Q: A lone tryptophan sits among acidic and aliphatic side chains on a helical surface of the target, a DUF1127 domain-containing protein from an unclassified Bradyrhizobium. The starting design is an 88-residue minibinder.

Target sequence: MKQRRTKRANSAQIFAFPSSRHCRIVAFIAAEMRKKSSLDEAEGYLIGHLDMEWSRLADLGITDTEIELHCRAFAKAAWQIVFKDHPTWGAA

Starting binder: DLLLRVLRHLARYRRRARRRYAPPGASPEDRRRFERFLAILARQHPKLRRVPDARAAAELFRAAAREEPDPELREILEELAEDIAALA

Backbone model:
């Protein structure tokens, strides 16, 4: 049985995200994904980045729920850029 | 989303392994053990997209544990796999 902390959402300022730096990071990751030879390799690259991002945010004390929302939004934004430049991966 | 819930567990186990094997003053052997753990996790990233469910995702880590000669890393990989399987 997992222990629960009594503190929840008491650091709302942690959600003050995104920044221009963050948007540039999304674009950079998308550019790297686009260089991969297949959809599977591009997603593997993205998953690796999200894995490291999860760890970084957790070390800052951000809750798992908040990190999940961030990572989902990041992946959506990255794929939007990739599919704009590489639509055949999104179409059959 | 299964992928993101698996990543949650990877982050938890990475933090746990860092505290266990790479604290300040850690031996070179323990630091190598931590680095090996990170490499094992990273090798699973391309495969995680293709798993159909939590049981299959857990099997990636069970397979890694079976091949791992270090009993400490086998144990932590097996525990990780159990937590991932529980996402079913």
């Amino acid at each position: 049985m997992k222990q629960r902390r009594t503190k929840r959402a008491n650091s709302a300022q942690i959600f003050a995200f995104p920044s221009s730096r963050h948007c540039r990071i999304v674009a950079f990751i998308a550019a790297e994904m686009r260089k991969k030879s297949s959809l599977d390799e591009a997603e593997g690259y993205l998953i690796g980045h999200l894995d490291m991002e999860w760890s970084r945010l957790a070390d800052l004390g951000i809750t798992d729920t908040e990190i999940e929302l961030h990572c989902r939004a990041f992946a959506k934004a990255a794929w939007q850029i990739v599919f704009k430049d590489h639509p055949t991966w999104g179409a059959a | 989303d299964l992928l993101l819930r698996v990543l949650r567990h990877l982050a938890r186990y990475r933090r746990r392994a860092r505290r266990r094997y790479a604290p300040p003053g850690a031996s070179p052997e323990d630091r190598r053990r931590f680095e090996r753990f990170l490499a094992i996790l990273a090798r699973q990233h391309p495969k995680l997209r293709r798993v159909p469910d939590a049981r299959a995702a857990a099997e990636l880590f069970r397979a890694a544990a079976r091949e791992e000669p270090d009993p400490e890393l086998r144990e932590i990989l097996e525990e990780l796999a159990e937590d991932i399987a529980a996402l079913a």

How do they meet?

A: Binder helix 1 runs across the target's Trp54, Leu50 and Asp51, while helix 2 lies near its Ile47, Glu43 and Asp40. All structures and binding effects here are computed estimates, untested by experiment. Each candidate is compared with the template, meaning the best design so far.

Q: Replacements are always in the binder, starting with p.Leu7Arg. Leu7, in helix 1, rests against the target's Leu50, Asp51 and Trp54. Claim: this candidate is predicted to bind better than the template. Agree or disagree?

A: Disagree; it is predicted to bind far worse, and no reliable pose emerges. Although Asp51 offers an opposite charge, arginine probably suits the greasy surface of Leu50 and Trp54 poorly.

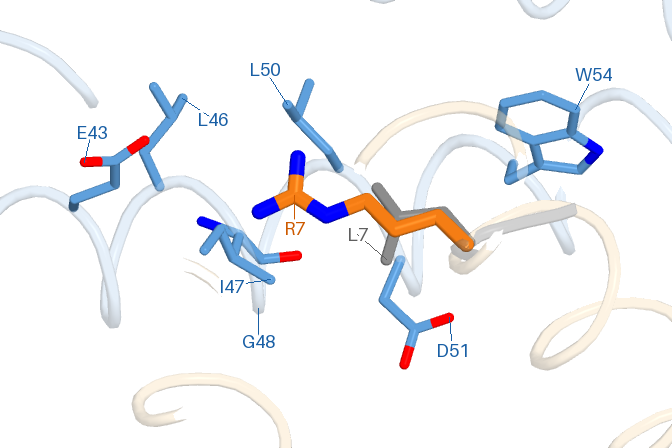
p.Leu7Arg overlaid on the template's pose near target Leu50, Asp51 and Trp54, with the old side chain gray, the new one orange and target residues blue. These views use one predicted model apiece and draw its polar contacts as dashes; a bond that most other predictions lack is treated as absent in the text.

Q: His9, also in helix 1, has no lasting contact with the target. Is p.His9Tyr a poorer binder in the models?

A: No, it is predicted to be about equivalent. Tyrosine finds no consistent partner either, so the position seems to lie outside the interface. His9 stays.

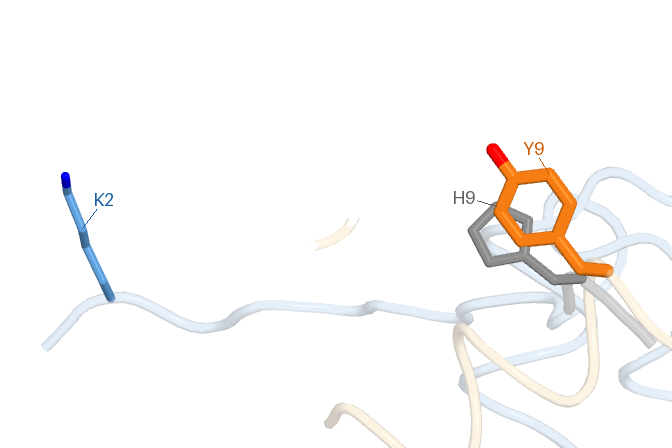
p.His9Tyr, shown with target Lys2.

Q: Pro46, in helix 2, just grazes the target's Gly44. Judge p.Pro46Gly: does predicted binding drop?

A: Yes, it drops, and the binder's placement becomes uncertain. So faint a contact hardly explains that. Proline's ring restricts the backbone and may hold this stretch in a useful shape.

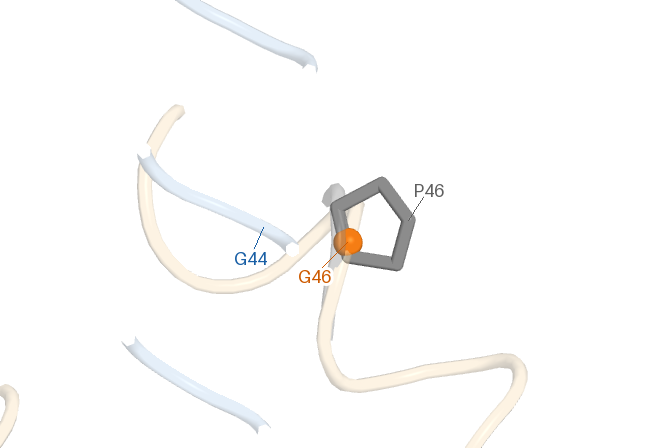
p.Pro46Gly superimposed on the template's pose beside target Gly44.

Q: Leu4, in helix 1, lies against the target's Trp54, Glu68 and Arg72. Comment on whether p.Leu4Phe favours or disfavours binding.

A: It favours predicted binding, and this candidate becomes the template. Phenylalanine keeps those neighbours and also reaches the target's Cys71, so the larger ring probably fills the hollow beside Trp54 more completely. The gain comes despite binder Arg14 losing its hydrogen bond to the target's Ser55.

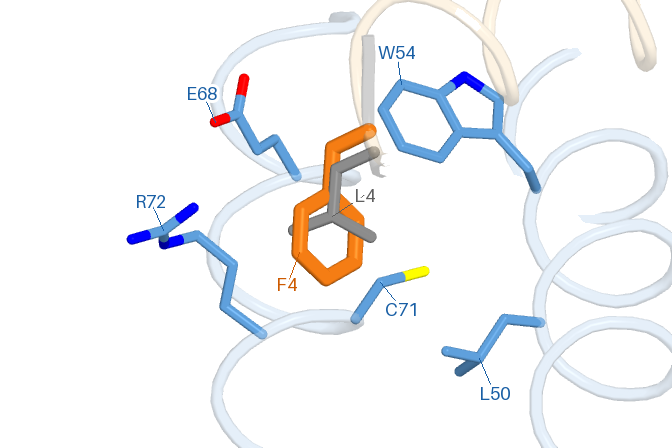
p.Leu4Phe among target Leu50, Trp54, Glu68, Cys71 and Arg72.

Q: Arg14, further along helix 1, forms a salt bridge with the target's Asp51. Is the binder expected to bind better with p.Arg14Ile?

A: No, far worse, with no dependable pose. Isoleucine is short and uncharged, so it cannot pair with the aspartate, and losing that pairing is the likely cost.

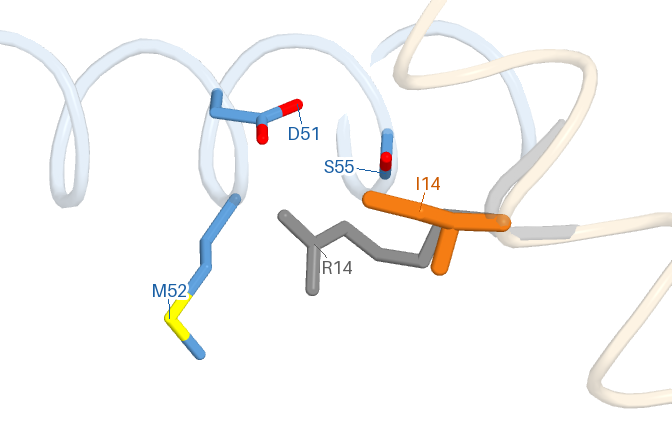
p.Arg14Ile overlaid on the template's pose near target Asp51, Met52 and Ser55.

Q: In helix 2, Arg49 leans on the target's Glu43 and makes a salt bridge with it. Claim: p.Arg49Glu is a better binder by prediction. Agree or disagree?

A: Disagree; it is predicted to bind worse. The glutamate still touches Glu43, but now sets one negative charge beside another, which probably causes the decline. Elsewhere, binder Arg14 regains its hydrogen bond to Ser55, and binder His45 loses touch with the target's Gly44.

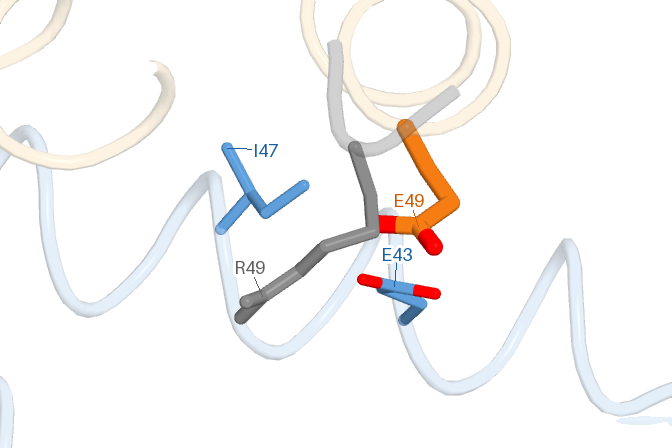
p.Arg49Glu with target Glu43 and Ile47.

Q: The template's Phe4 nestles among the target's Trp54, Glu68, Cys71 and Arg72. Is p.Phe4Thr predicted to be a poorer binder?

A: Yes, far poorer, and its binding position is unresolved. Threonine is small and polar, and presumably leaves empty much of the space that leucine or phenylalanine covers.

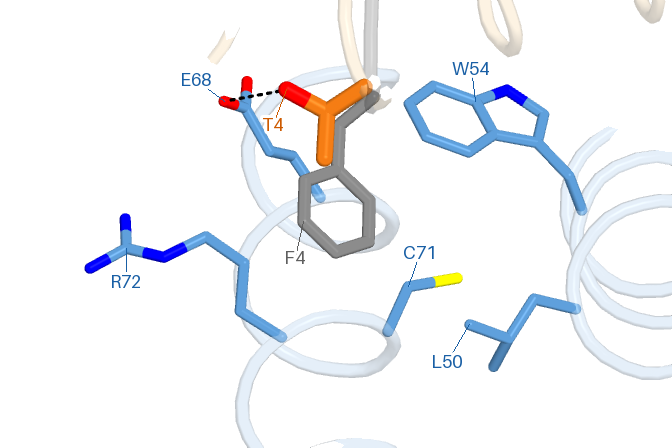
p.Phe4Thr with target Leu50, Trp54, Glu68, Cys71 and Arg72.

Q: In the present template, Pro46 sits against the target's Gly44. Judge p.Pro46Ala: does modelled binding drop?

A: Yes, it drops steeply, leaving no trustworthy pose. Alanine is less flexible than glycine, yet neither stands in for proline. The ring itself seems to matter, through its backbone constraint or its fit against Gly44.

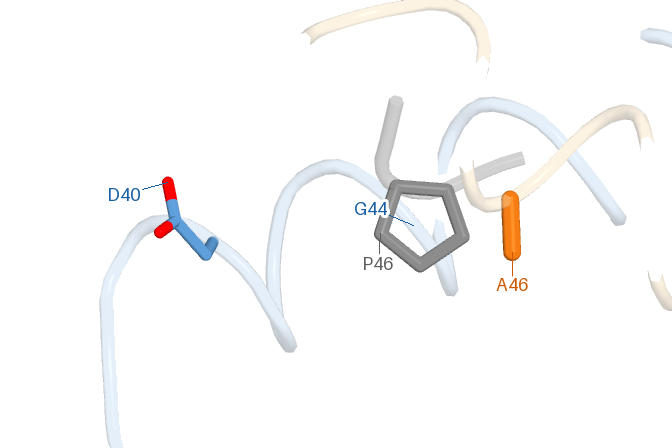
p.Pro46Ala near target Asp40 and Gly44.

Q: Take p.Arg14Pro, at the arginine that pairs with the target's Asp51. Does it favour or disfavour binding?

A: It strongly disfavours predicted binding, and the complex cannot be placed reliably. Like isoleucine, proline has no charge to offer Asp51. It may also distort helix 1, since it lacks the backbone hydrogen that a helix uses for bonding.

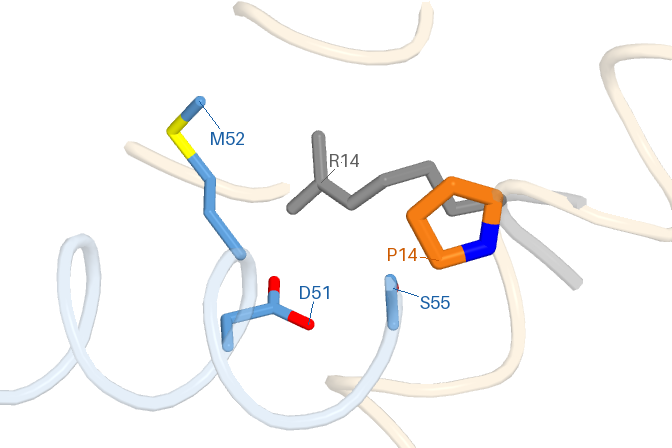
p.Arg14Pro superimposed on the template's pose near target Asp51, Met52 and Ser55.

Q: Leu3, at the start of helix 1, touches the target's Ile47. Do the models have the binder binding better with p.Leu3Ile?

A: Yes, better, so Ile3 joins Phe4 in the template. It touches the same Ile47, while binder Leu48 loses its contact there. The contacts do not explain the gain, though isoleucine's different branching may fit more closely.

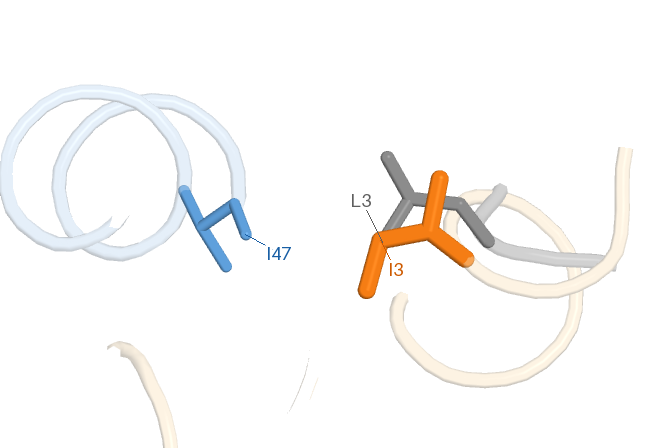
p.Leu3Ile beside target Ile47.

Q: Leu7 still rests on the target's Leu50, Asp51 and Trp54. Claim: p.Leu7His is expected to bind better than the template. Agree or disagree?

A: Disagree; the prediction is far worse, without a credible pose. Histidine's flat, polar ring is probably a poor substitute for leucine's hydrocarbon in this spot.

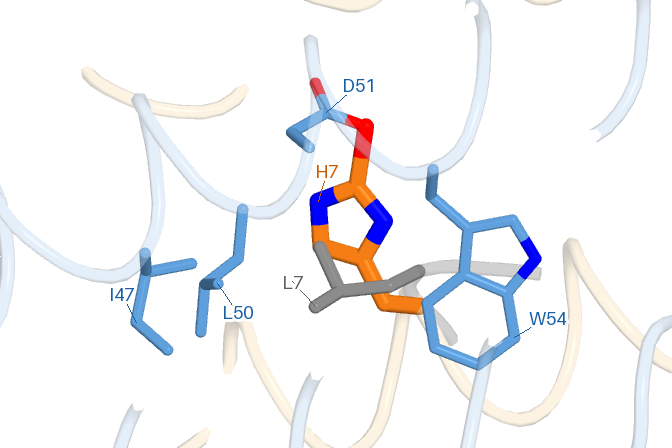
p.Leu7His with target Ile47, Leu50, Asp51 and Trp54.

Q: Consider p.Phe4Met, at the ring lying against the target's Trp54, Glu68, Cys71 and Arg72. Is it a poorer binder by prediction?

A: No, it is predicted to be about equivalent, and Phe4 stays. Methionine reaches the same residues, Cys71 included, and binder Leu48 again touches the target's Ile47. The position seems to need hydrophobic bulk and reach, which an aromatic ring is only one way to supply.

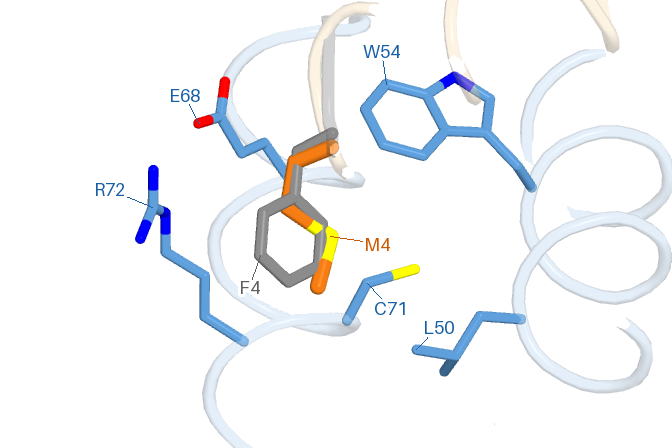
p.Phe4Met among target Leu50, Trp54, Glu68, Cys71 and Arg72.

Q: Arg8, in helix 1, lies along the target's Trp54 and Asp64, forming a salt bridge with the latter. Judge p.Arg8Leu: does computed binding drop?

A: Yes, it drops. Leucine touches both residues but cannot make the salt bridge. Binder Arg12 takes up a bridge to Asp64, apparently without making good the loss. Arginine probably suits this spot because its stem can lie on the tryptophan while its tip stays near the acid.

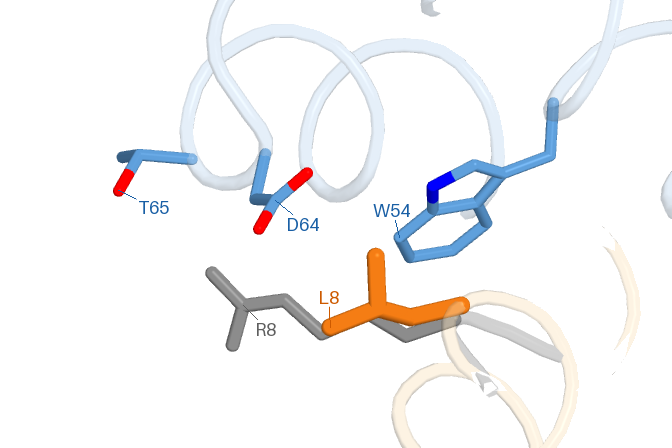
p.Arg8Leu with target Trp54, Asp64 and Thr65.

Q: His45, in helix 2, presses on the target's Gly44, Ile47 and Gly48 and hydrogen-bonds to Asp51. Comment on whether p.His45Ala favours or disfavours binding.

A: It strongly favours predicted binding, and Ala45 enters the template. Alanine simply rests against Asp51. Binder Arg49 trades its salt bridge with Glu43 for one with Glu41 and gains a hydrogen bond to the backbone of Asp40. Meanwhile, binder Arg8 loses its bridge to Asp64, and binder Leu10 leaves Asp51. Perhaps histidine is too bulky here, and a small side chain lets helix 2 settle more comfortably, even at the price of a hydrogen bond.

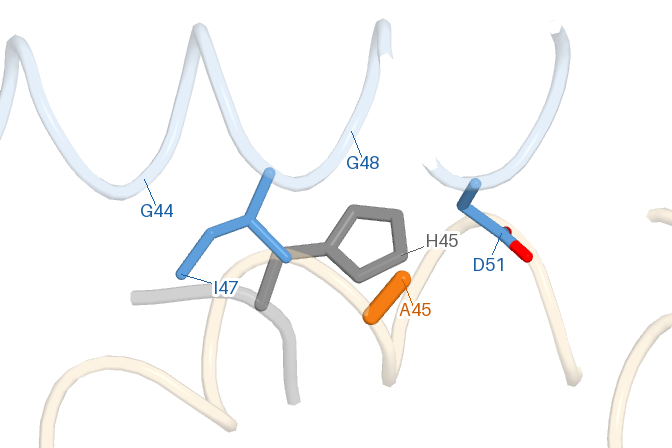
p.His45Ala facing target Gly44, Ile47, Gly48 and Asp51.

Q: On this template, Leu7 keeps its place against the target's Leu50, Asp51 and Trp54. Is binding predicted to be better with p.Leu7Glu?

A: No, far worse, and no convincing pose is found. Glutamate would bring a charge onto a hydrophobic patch, with likely repulsion from Asp51 as well.

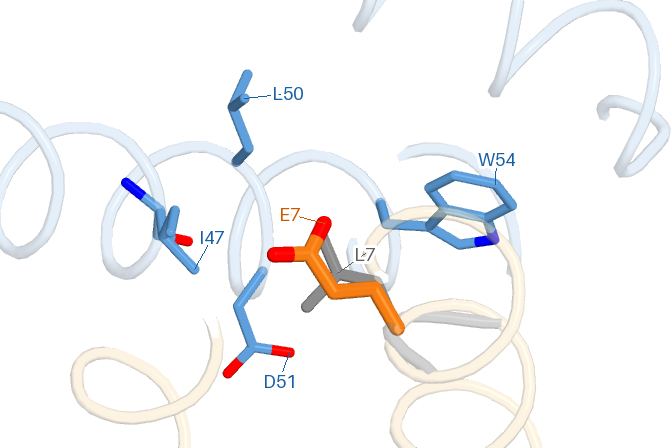
p.Leu7Glu overlaid on the template's pose near target Ile47, Leu50, Asp51 and Trp54.

Q: p.Leu7Lys puts a positive charge in place of that leucine, amid the same target residues. Claim: it is a better binder in the models. Agree or disagree?

A: Disagree; it is predicted to bind far worse, with its pose again in doubt. Arginine, histidine, glutamate and lysine all fare badly here, which suggests that the trouble is burying a polar group, whatever its charge.

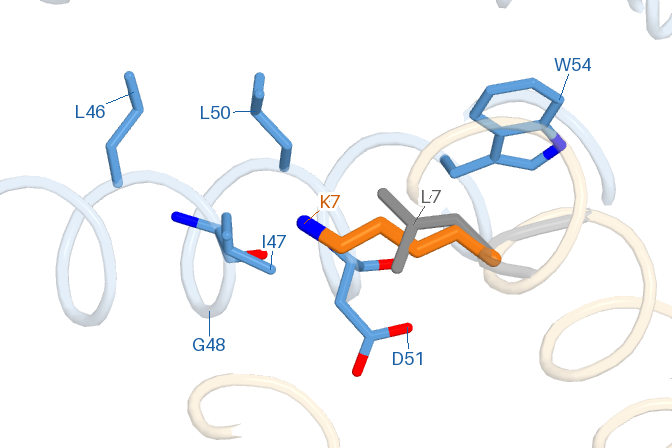
p.Leu7Lys superimposed on the template's pose near target Ile47, Leu50, Asp51 and Trp54.

Q: Asp1, in the loop at the binder's tip, only brushes the target's Arg72. Is p.Asp1His expected to be a poorer binder?

A: No, it is predicted to be about equivalent, so Asp1 stays. Histidine lightly skims the target's Glu68 and Arg72, probably too loosely to matter.

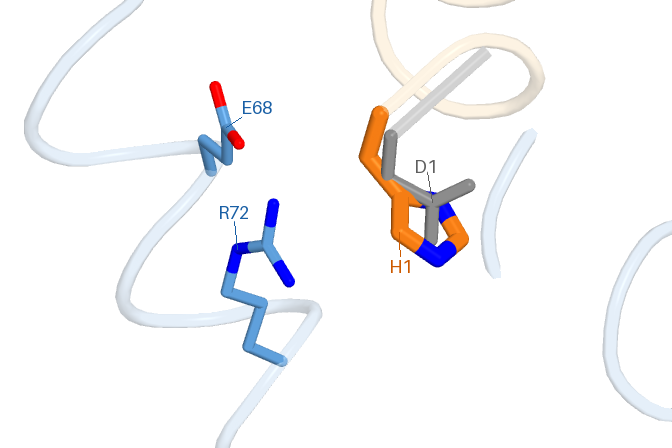
p.Asp1His near target Glu68 and Arg72.

Q: Which design comes out best overall?

A: The one carrying p.Leu3Ile + p.Leu4Phe + p.His45Ala. It is predicted to bind far better than the starting design, and its interface is modelled with confidence.

Final binder: DLIFRVLRHLARYRRRARRRYAPPGASPEDRRRFERFLAILARQAPKLRRVPDARAAAELFRAAAREEPDPELREILEELAEDIAALA

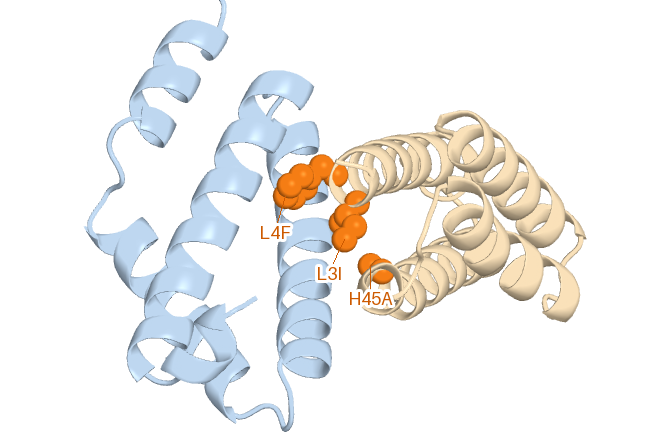
The final complex, with the target pale blue, the binder pale orange and the side chains that differ from the start as orange spheres.

Q: What does this target want from a binder?

A: The predictions favour a hydrophobic centre bordered by positive charges. In binder helix 1, that means leucine at position 7 against the target's Leu50 and Trp54, and phenylalanine or methionine at position 4, reaching Cys71. At position 3, isoleucine is preferred to leucine against the target's Ile47.

Around that centre, they favour binder Arg14 paired with Asp51, Arg49 facing the acidic patch of Asp40, Glu41 and Glu43, and Arg8 beside Trp54 and Asp64, although Arg8 has no salt bridge in the final model. Binder Arg18 also pairs with Asp59, and Arg50 with Asp40 and Glu41, but no replacement probes either. In helix 2, the models prefer a small alanine at position 45, followed by proline against the target's Gly44.

Binder positions 1 and 9 seem indifferent to the replacements tried. The predictions argue against polar or charged groups at position 7, a small polar residue at 4, uncharged substitutes for Arg8 or Arg14, an acid at 49, histidine's bulk at 45, and giving up the proline at 46.